The target was a LIM zinc-binding domain-containing protein from Bilateria.

Target sequence: IPSVHPSSYPPGVMMVHCAGCERPILDRFLLNVLDRAWHIKCVQCCECKCNLTEKCFSREGKLYCKNDFFR

Starting nanobody, numbered sequentially along the chain: QVQLQESGGGLVQAGGSLRLSCTASGRTSSILVSGWFRQAPGKDREFVAAITSTGRTTDNAGSVKGRFTISRDNAKNTVYLQMNSLKPEDTAVYYCAAGGGTTLDDEETYPYWGQGTQVTVSS

Backbone model:
């Protein structure tokens, strides 16, 4: 289940990149999905674009809701 | 496509230890979570343990916490279940599973399953 984490880093630490858009996360908070950091706005189903606030599924670097993953 | 093969099952006395292995082949880069489930005779299949592909996150069923440890070796595409302090209640067929859902103890997370390996713990 996605979980919210602070995104800030001490000086000299590598910036965290979003697993979805591959850009640095500069927002105050991020979501952790399967050990990957994501922009909150990027945690959405790649097919229907619904927000994924509960269980979700991933394959090939994309996130899916249950309905679209098993379709 | 992912194929999973379990090994390491067998007969062991209560209090003993056993290590199960699960080797993946095929499109193994698509595996984000690996887990172990077990099914005792006459009971529903139940979650045992899971590990993410990075190895950073694990989850264990309460009944096995402190006794079973899940780990992985990505170079060998293999996931391990170290089972210590075994009890007769641990007797079951153990299944390896792989998938990409975010709910680690849910069977829906795992589209791919092995054939199972029998573990029998005698008193």
């Amino acid at each position: 289940i996605p979980s919210v984490h602070p995104s800030s880093y001490p000086p000299g630490v590598m910036m965290v990149h979003c697993a979805g858009c591959e850009r640095p996360i500069l927002d105050r908070f991020l979501l952790n999905v399967l050990d990957r950091a994501w922009h909150i706005k990027c945690v959405q189903c790649c097919e229907c674009k619904c927000n994924l606030t509960e269980k979700c599924f991933s394959r090939e670097g994309k996130l899916y809701c249950k309905n679209d993953f098993f379709r | 496509q992912v194929q999973l093969q379990e090994s390491g099952g067998g007969l062991v006395q209560a209090g003993g230890s056993l290590r199960l292995s699960c080797t993946a082949s095929g499109r193994t880069s698509s595996i984000l979570v690996s887990g172990w489930f077990r099914q005792a005779p006459g009971k529903d299949r139940e979650f045992v343990a899971a590990i993410t592909s990075t190895g950073r996150t694990t989850d264990n069923a309460g009944s096995v916490k402190g006794r079973f440890t899940i780990s992985r070796d990505n170079a060998k595409n293999t996931v391990y279940l170290q089972m210590n302090s075994l009890k007769p209640e641990d007797t079951a067929v153990y299944y390896c599973a792989a998938g990409g859902g975010t709910t680690l103890d849910d069977e829906e997370t795992y589209p791919y399953w092995g054939q199972g390996t029998q573990v029998t713990v005698s008193s």

All structures and binding effects described here were computed, and none was measured.

The first step gave the nanobody valine in place of Leu32 in CDR1, with glutamine in place of Gly101 and alanine in place of Asp106 in CDR3. The predicted effect was negative. Neither the starting design nor this variant had a reliable placement on the target, so contacts could not explain the difference.

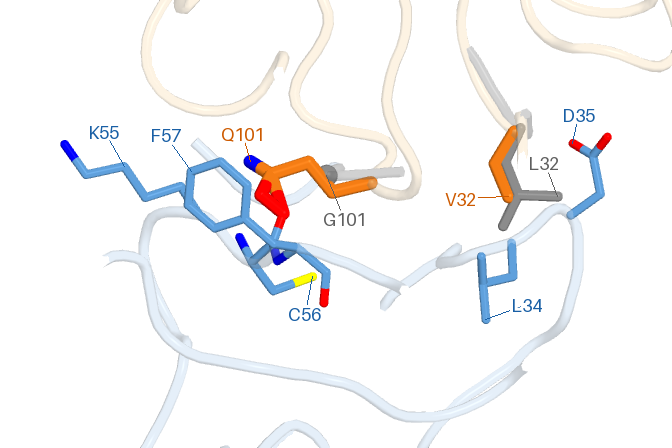
Overlay of Val32 and Gln101 near target Leu34, Asp35 and Cys56, with old side chains gray, new ones orange and target residues blue. These views use one predicted model apiece and draw its polar contacts as dashes; the text counts only contacts that most of the models share.

Glutamine in place of Gly101, now paired with asparagine in place of Asp106, also had a negative predicted effect. The pair enlarged one CDR3 residue and took the charge off another, and the binding mode stayed uncertain.

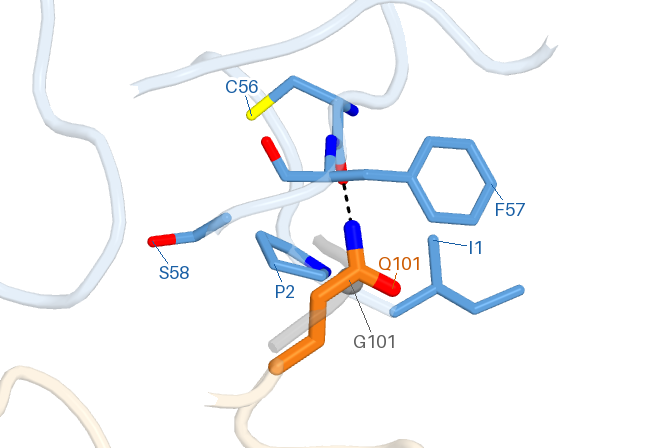
Glutamine in place of Gly101, near target Cys56, Phe57 and Ser58.

For phenylalanine in place of Leu32 and tyrosine in place of Thr103, the prediction was negative. Aromatic rings can bury a broad surface, but these additions to CDR1 and CDR3 produced no dependable interface.

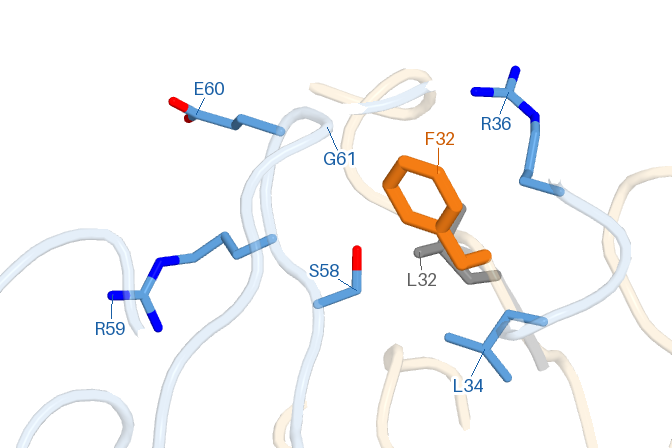
Phenylalanine in place of Leu32, near target Leu34, Arg36 and Ser58.

Isoleucine in place of Thr54, in CDR2, was predicted to be about neutral. The hydrophobic side chain lay against target Asp35 and Arg36, where the threonine had had no assignable contacts. That brought no overall gain, and the starting design remained the incumbent.

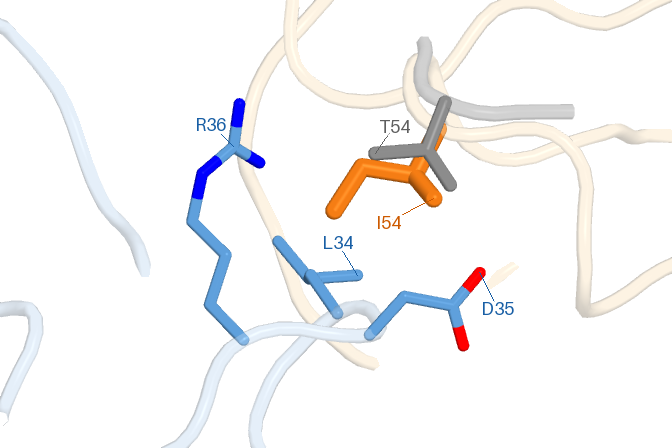
Isoleucine in place of Thr54, beside target Leu34, Asp35 and Arg36.

The next step combined methionine in place of Val33, threonine in place of Gly101 and valine in place of Thr102, with a negative predicted effect. These CDR1 and CDR3 replacements left the nanobody's position unresolved, offering no structural explanation.

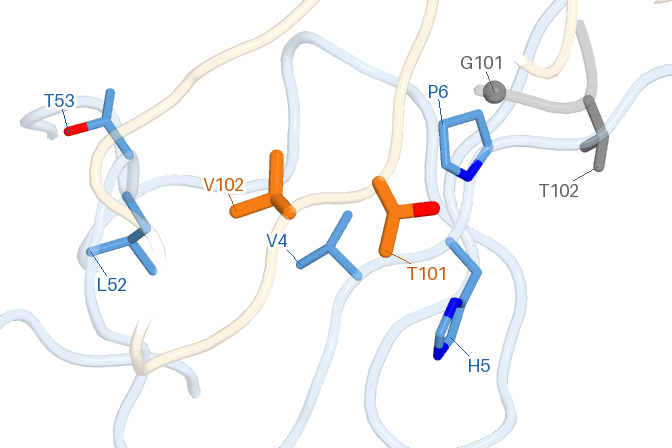
Overlay of Thr101 and Val102 near target Val4, His5 and Pro6.

Arginine in place of Thr52 came out negative in the prediction as well. With this long, positively charged side chain in CDR2, there was still no trustworthy complex to interpret.

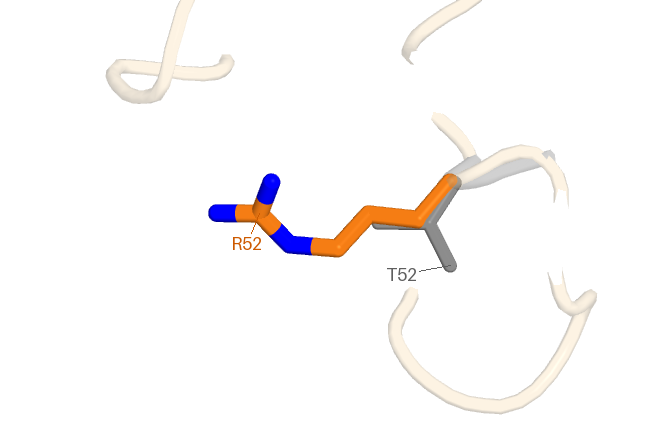
Overlay of arginine in place of Thr52, with no target residue close enough to draw.

With alanine in place of Ser53 in CDR2 and serine in place of Thr102 in CDR3, the predicted effect was strongly positive, and the variant became the incumbent. A well-defined complex emerged. Ser102 rested against target Cys56 and hydrogen-bonded to its backbone through both main chain and side chain, while Ala53 made no consistent contact. Losing threonine's methyl group may have let CDR3 approach more closely, although neither replacement was tested alone.

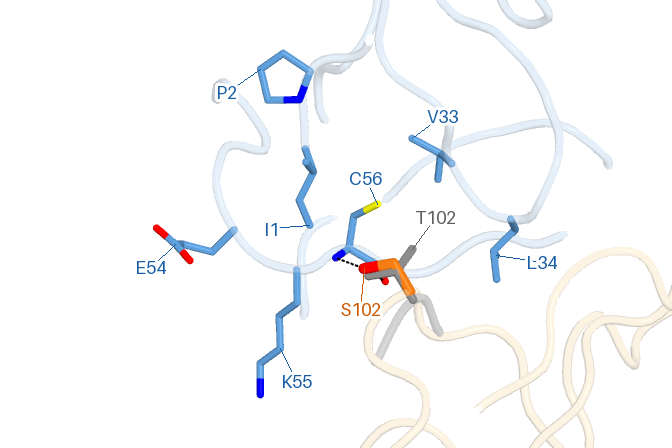
Serine in place of Thr102, near target Glu54, Lys55 and Cys56.

On this new background, isoleucine in place of Thr54 had a large negative predicted effect. The incumbent's threonine had touched target Asp35 and hydrogen-bonded to it, and the variant could no longer be placed reliably. Isoleucine lacks the hydroxyl for that bond, which may have mattered in this particular setting.

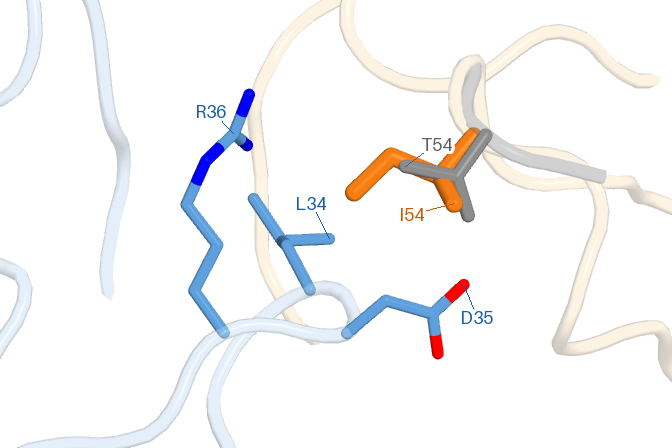
Isoleucine in place of Thr54, with target Asp35 and Arg36.

Lysine in place of Thr57 and leucine in place of Pro111 together gave a negative prediction. In CDR2, Thr57 had hydrogen-bonded to target Asp35, whereas lysine only grazed Asp35 and Ser3 despite its complementary charge. In CDR3, leucine packed against target Phe69 and Phe70, where proline had just brushed Phe70. The lost hydrogen bond plausibly outweighed the added hydrophobic contact.

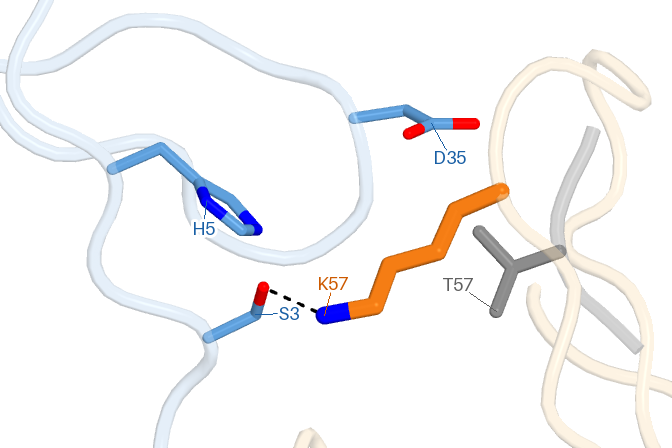
Lysine in place of Thr57, near target Ser3, His5 and Asp35.

Alanine in place of Gly100 had a positive predicted effect and was carried forward. This CDR3 residue kept its main-chain hydrogen bond to the backbone of target Ser58, in a strand, and gained contact with Phe69, in a helix. The new methyl group probably filled a small space beside the ring without disturbing the backbone pairing.

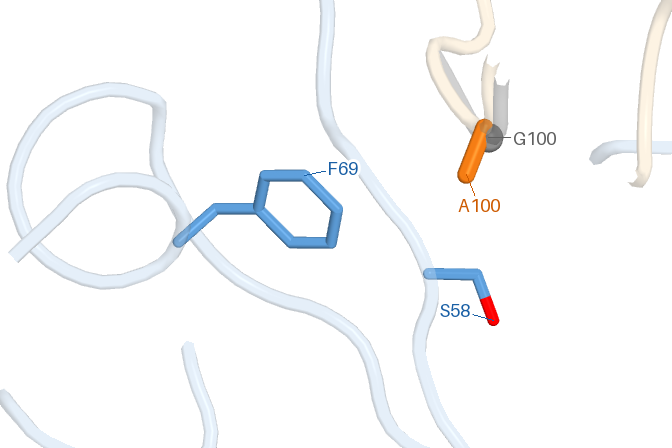
Alanine in place of Gly100, with target Ser58 and Phe69.

Glycine in place of Arg56, tyrosine in place of Thr57 and tyrosine in place of Ala100 proved strongly negative in the prediction. Arg56 had hydrogen-bonded to the backbone of target Asp35, Thr57 had also bonded to Asp35, and Ala100 had sat against Ser58 and Phe69. The variant had no settled binding mode. Lost CDR2 bonds, crowding at position 100, or both could have been responsible.

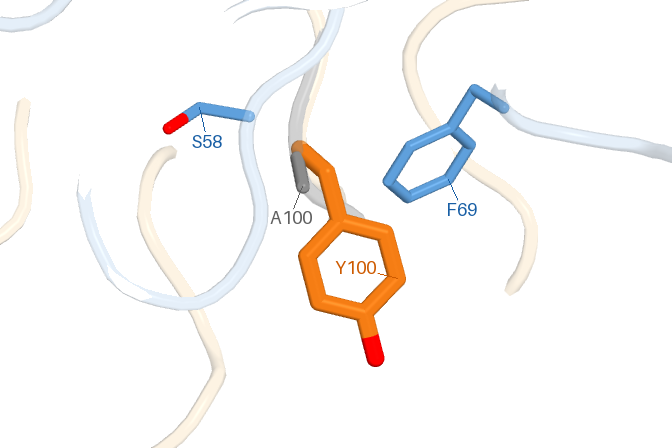
Tyrosine in place of Ala100, with target Ser58 and Phe69.

A step with isoleucine in place of Val33, arginine in place of Gly101 and arginine in place of Ser102 had a sharply negative predicted effect. Val33 had lightly touched target Leu34, and Gly101 had skimmed Leu34, Cys56 and Phe57. Ser102 had formed backbone hydrogen bonds with target Ile1 and Cys56. The defined complex disappeared, perhaps because two long, charged side chains could not fit where CDR3 ran so near the target.

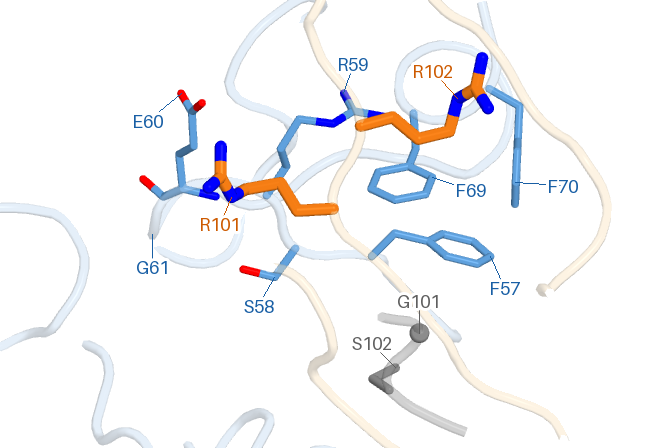
Overlay of Arg101 and Arg102 near target Phe57, Ser58, Phe69 and Phe70.

Tyrosine in place of Ser102 with glutamine in place of Thr109 was also predicted to be strongly negative, and the placement became uncertain. Thr109 had made only glancing contact with target Phe57, so the likelier cause was exchanging the closely bonded serine for a bulky ring.

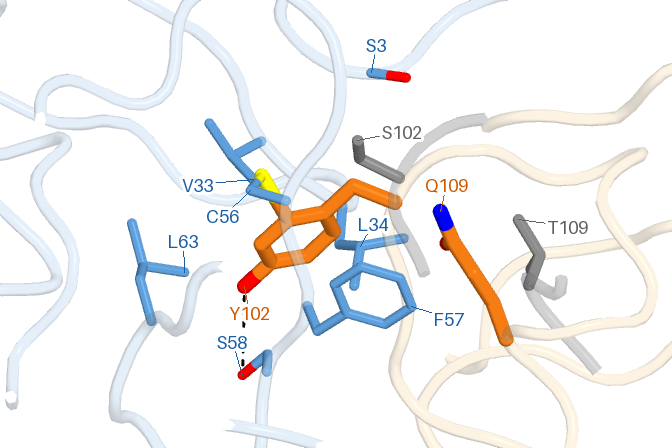
Tyr102 and Gln109, with target Leu34, Cys56 and Phe57.

On its own, arginine in place of Ser102 had a large negative predicted effect. This one replacement was enough to lose the defined complex, including the bonds to target Ile1 and Cys56. It supported the inference that position 102 needed a small side chain, probably one with a hydroxyl able to reach the Cys56 backbone.

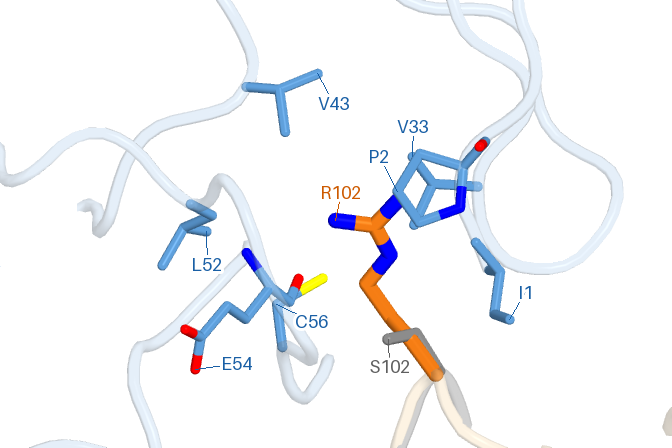
Overlay of arginine in place of Ser102 near target Ile1, Glu54 and Cys56.

Leucine in place of Ile31 and glutamate in place of Leu32 made little predicted difference, and the incumbent stayed. Neither residue at position 31 engaged the target consistently. Glu32 preserved leucine's packing against target Leu34 and Ser58 and added a hydrogen bond to Ser58. The cost of partly burying a charge may have offset that bond.

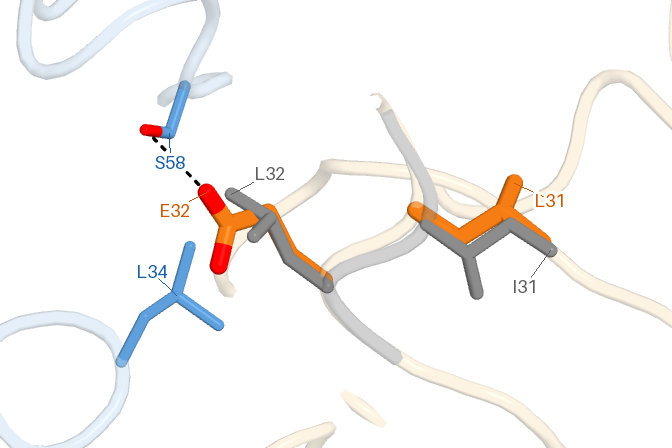
Leu31 and Glu32, with target Leu34 and Ser58.

The predicted effect of phenylalanine in place of Leu32 and proline in place of Glu108 was strongly negative. Leu32 had nestled against target Leu34 and Ser58, while Glu108 in CDR3 had formed salt bridges with target Lys55 and Lys66. No credible complex remained. Proline removed the negative charge and constrained the loop, and phenylalanine may have been too large, but their contributions could not be separated.

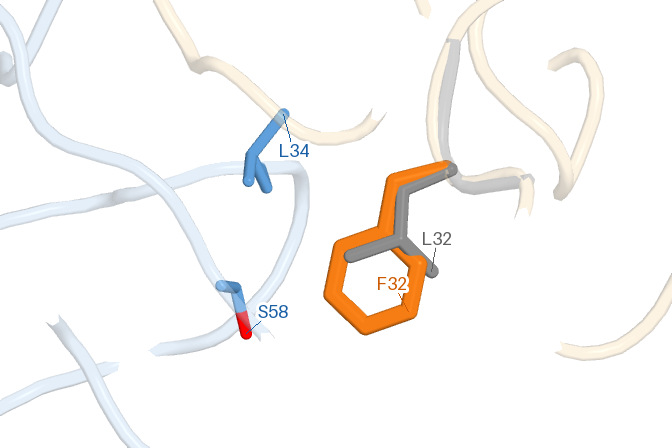
Overlay of phenylalanine in place of Leu32 near target Leu34 and Ser58.

Glutamate in place of Leu32, isoleucine in place of Thr54 and leucine in place of Pro111 had a positive predicted effect, and all were kept. Glu32 retained the packing on target Leu34 and Ser58, hydrogen-bonded to Ser58 and formed a salt bridge with Arg36. Ile54 traded threonine's hydrogen bond to target Asp35 for packing against Asp35 and Arg36. Leu111 extended proline's contact with target Phe70 to include Phe69.

Nearby, the nanobody's Thr52 gained contact with target Leu34, and the backbones of its Arg56 and Thr57 gained hydrogen bonds to Asp35. These bonds and the salt bridge may explain why Ile54 was tolerated here after its large predicted cost on an earlier incumbent. Each replacement had previously appeared in a neutral or negative step, so the gain could be assigned only to the combination.

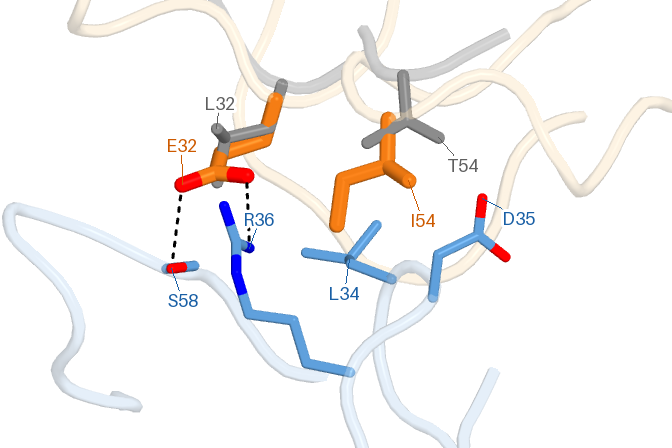
Glu32 and Ile54, with target Leu34, Asp35, Arg36 and Ser58.

That variant was the best overall, with a confidently modelled interface and predicted binding far better than the start. It carried Glu32, Ala53, Ile54, Ala100, Ser102 and Leu111.

Final sequence: QVQLQESGGGLVQAGGSLRLSCTASGRTSSIEVSGWFRQAPGKDREFVAAITAIGRTTDNAGSVKGRFTISRDNAKNTVYLQMNSLKPEDTAVYYCAAGAGSTLDDEETYLYWGQGTQVTVSS

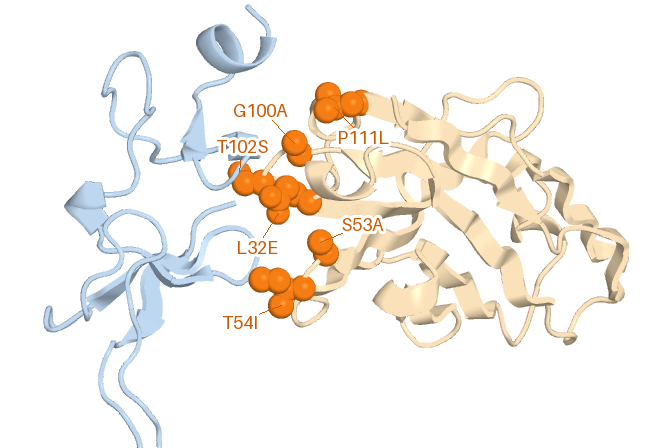
The final complex, with the target pale blue, the nanobody pale orange and side chains that differ from the start shown as orange spheres.

For this target, the predictions favored small CDR3 residues that paired with its backbone: serine at 102 against Cys56, and alanine at 100 against Ser58 and Phe69. Acidic nanobody residues met the target's basic ones, with Asp106 reaching Lys55, Glu108 reaching Lys55 and Lys66, and Glu32 reaching Arg36. In CDR2, Thr52, Arg56 and Thr57 supplied hydrogen bonds around target Asp35. Hydrophobic leucine at 111 suited target Phe69 and Phe70, though it and Ile54 were favored only in combination with each other and Glu32.

The clearest things the predictions argued against were a bulky side chain at 102 and isoleucine at 54 without its accompanying replacements. Larger residues at 101, tyrosine at 100, phenylalanine at 32 and loss of Thr57 or Glu108 also appeared only in negative steps, but always alongside other replacements, so those cautions were less certain.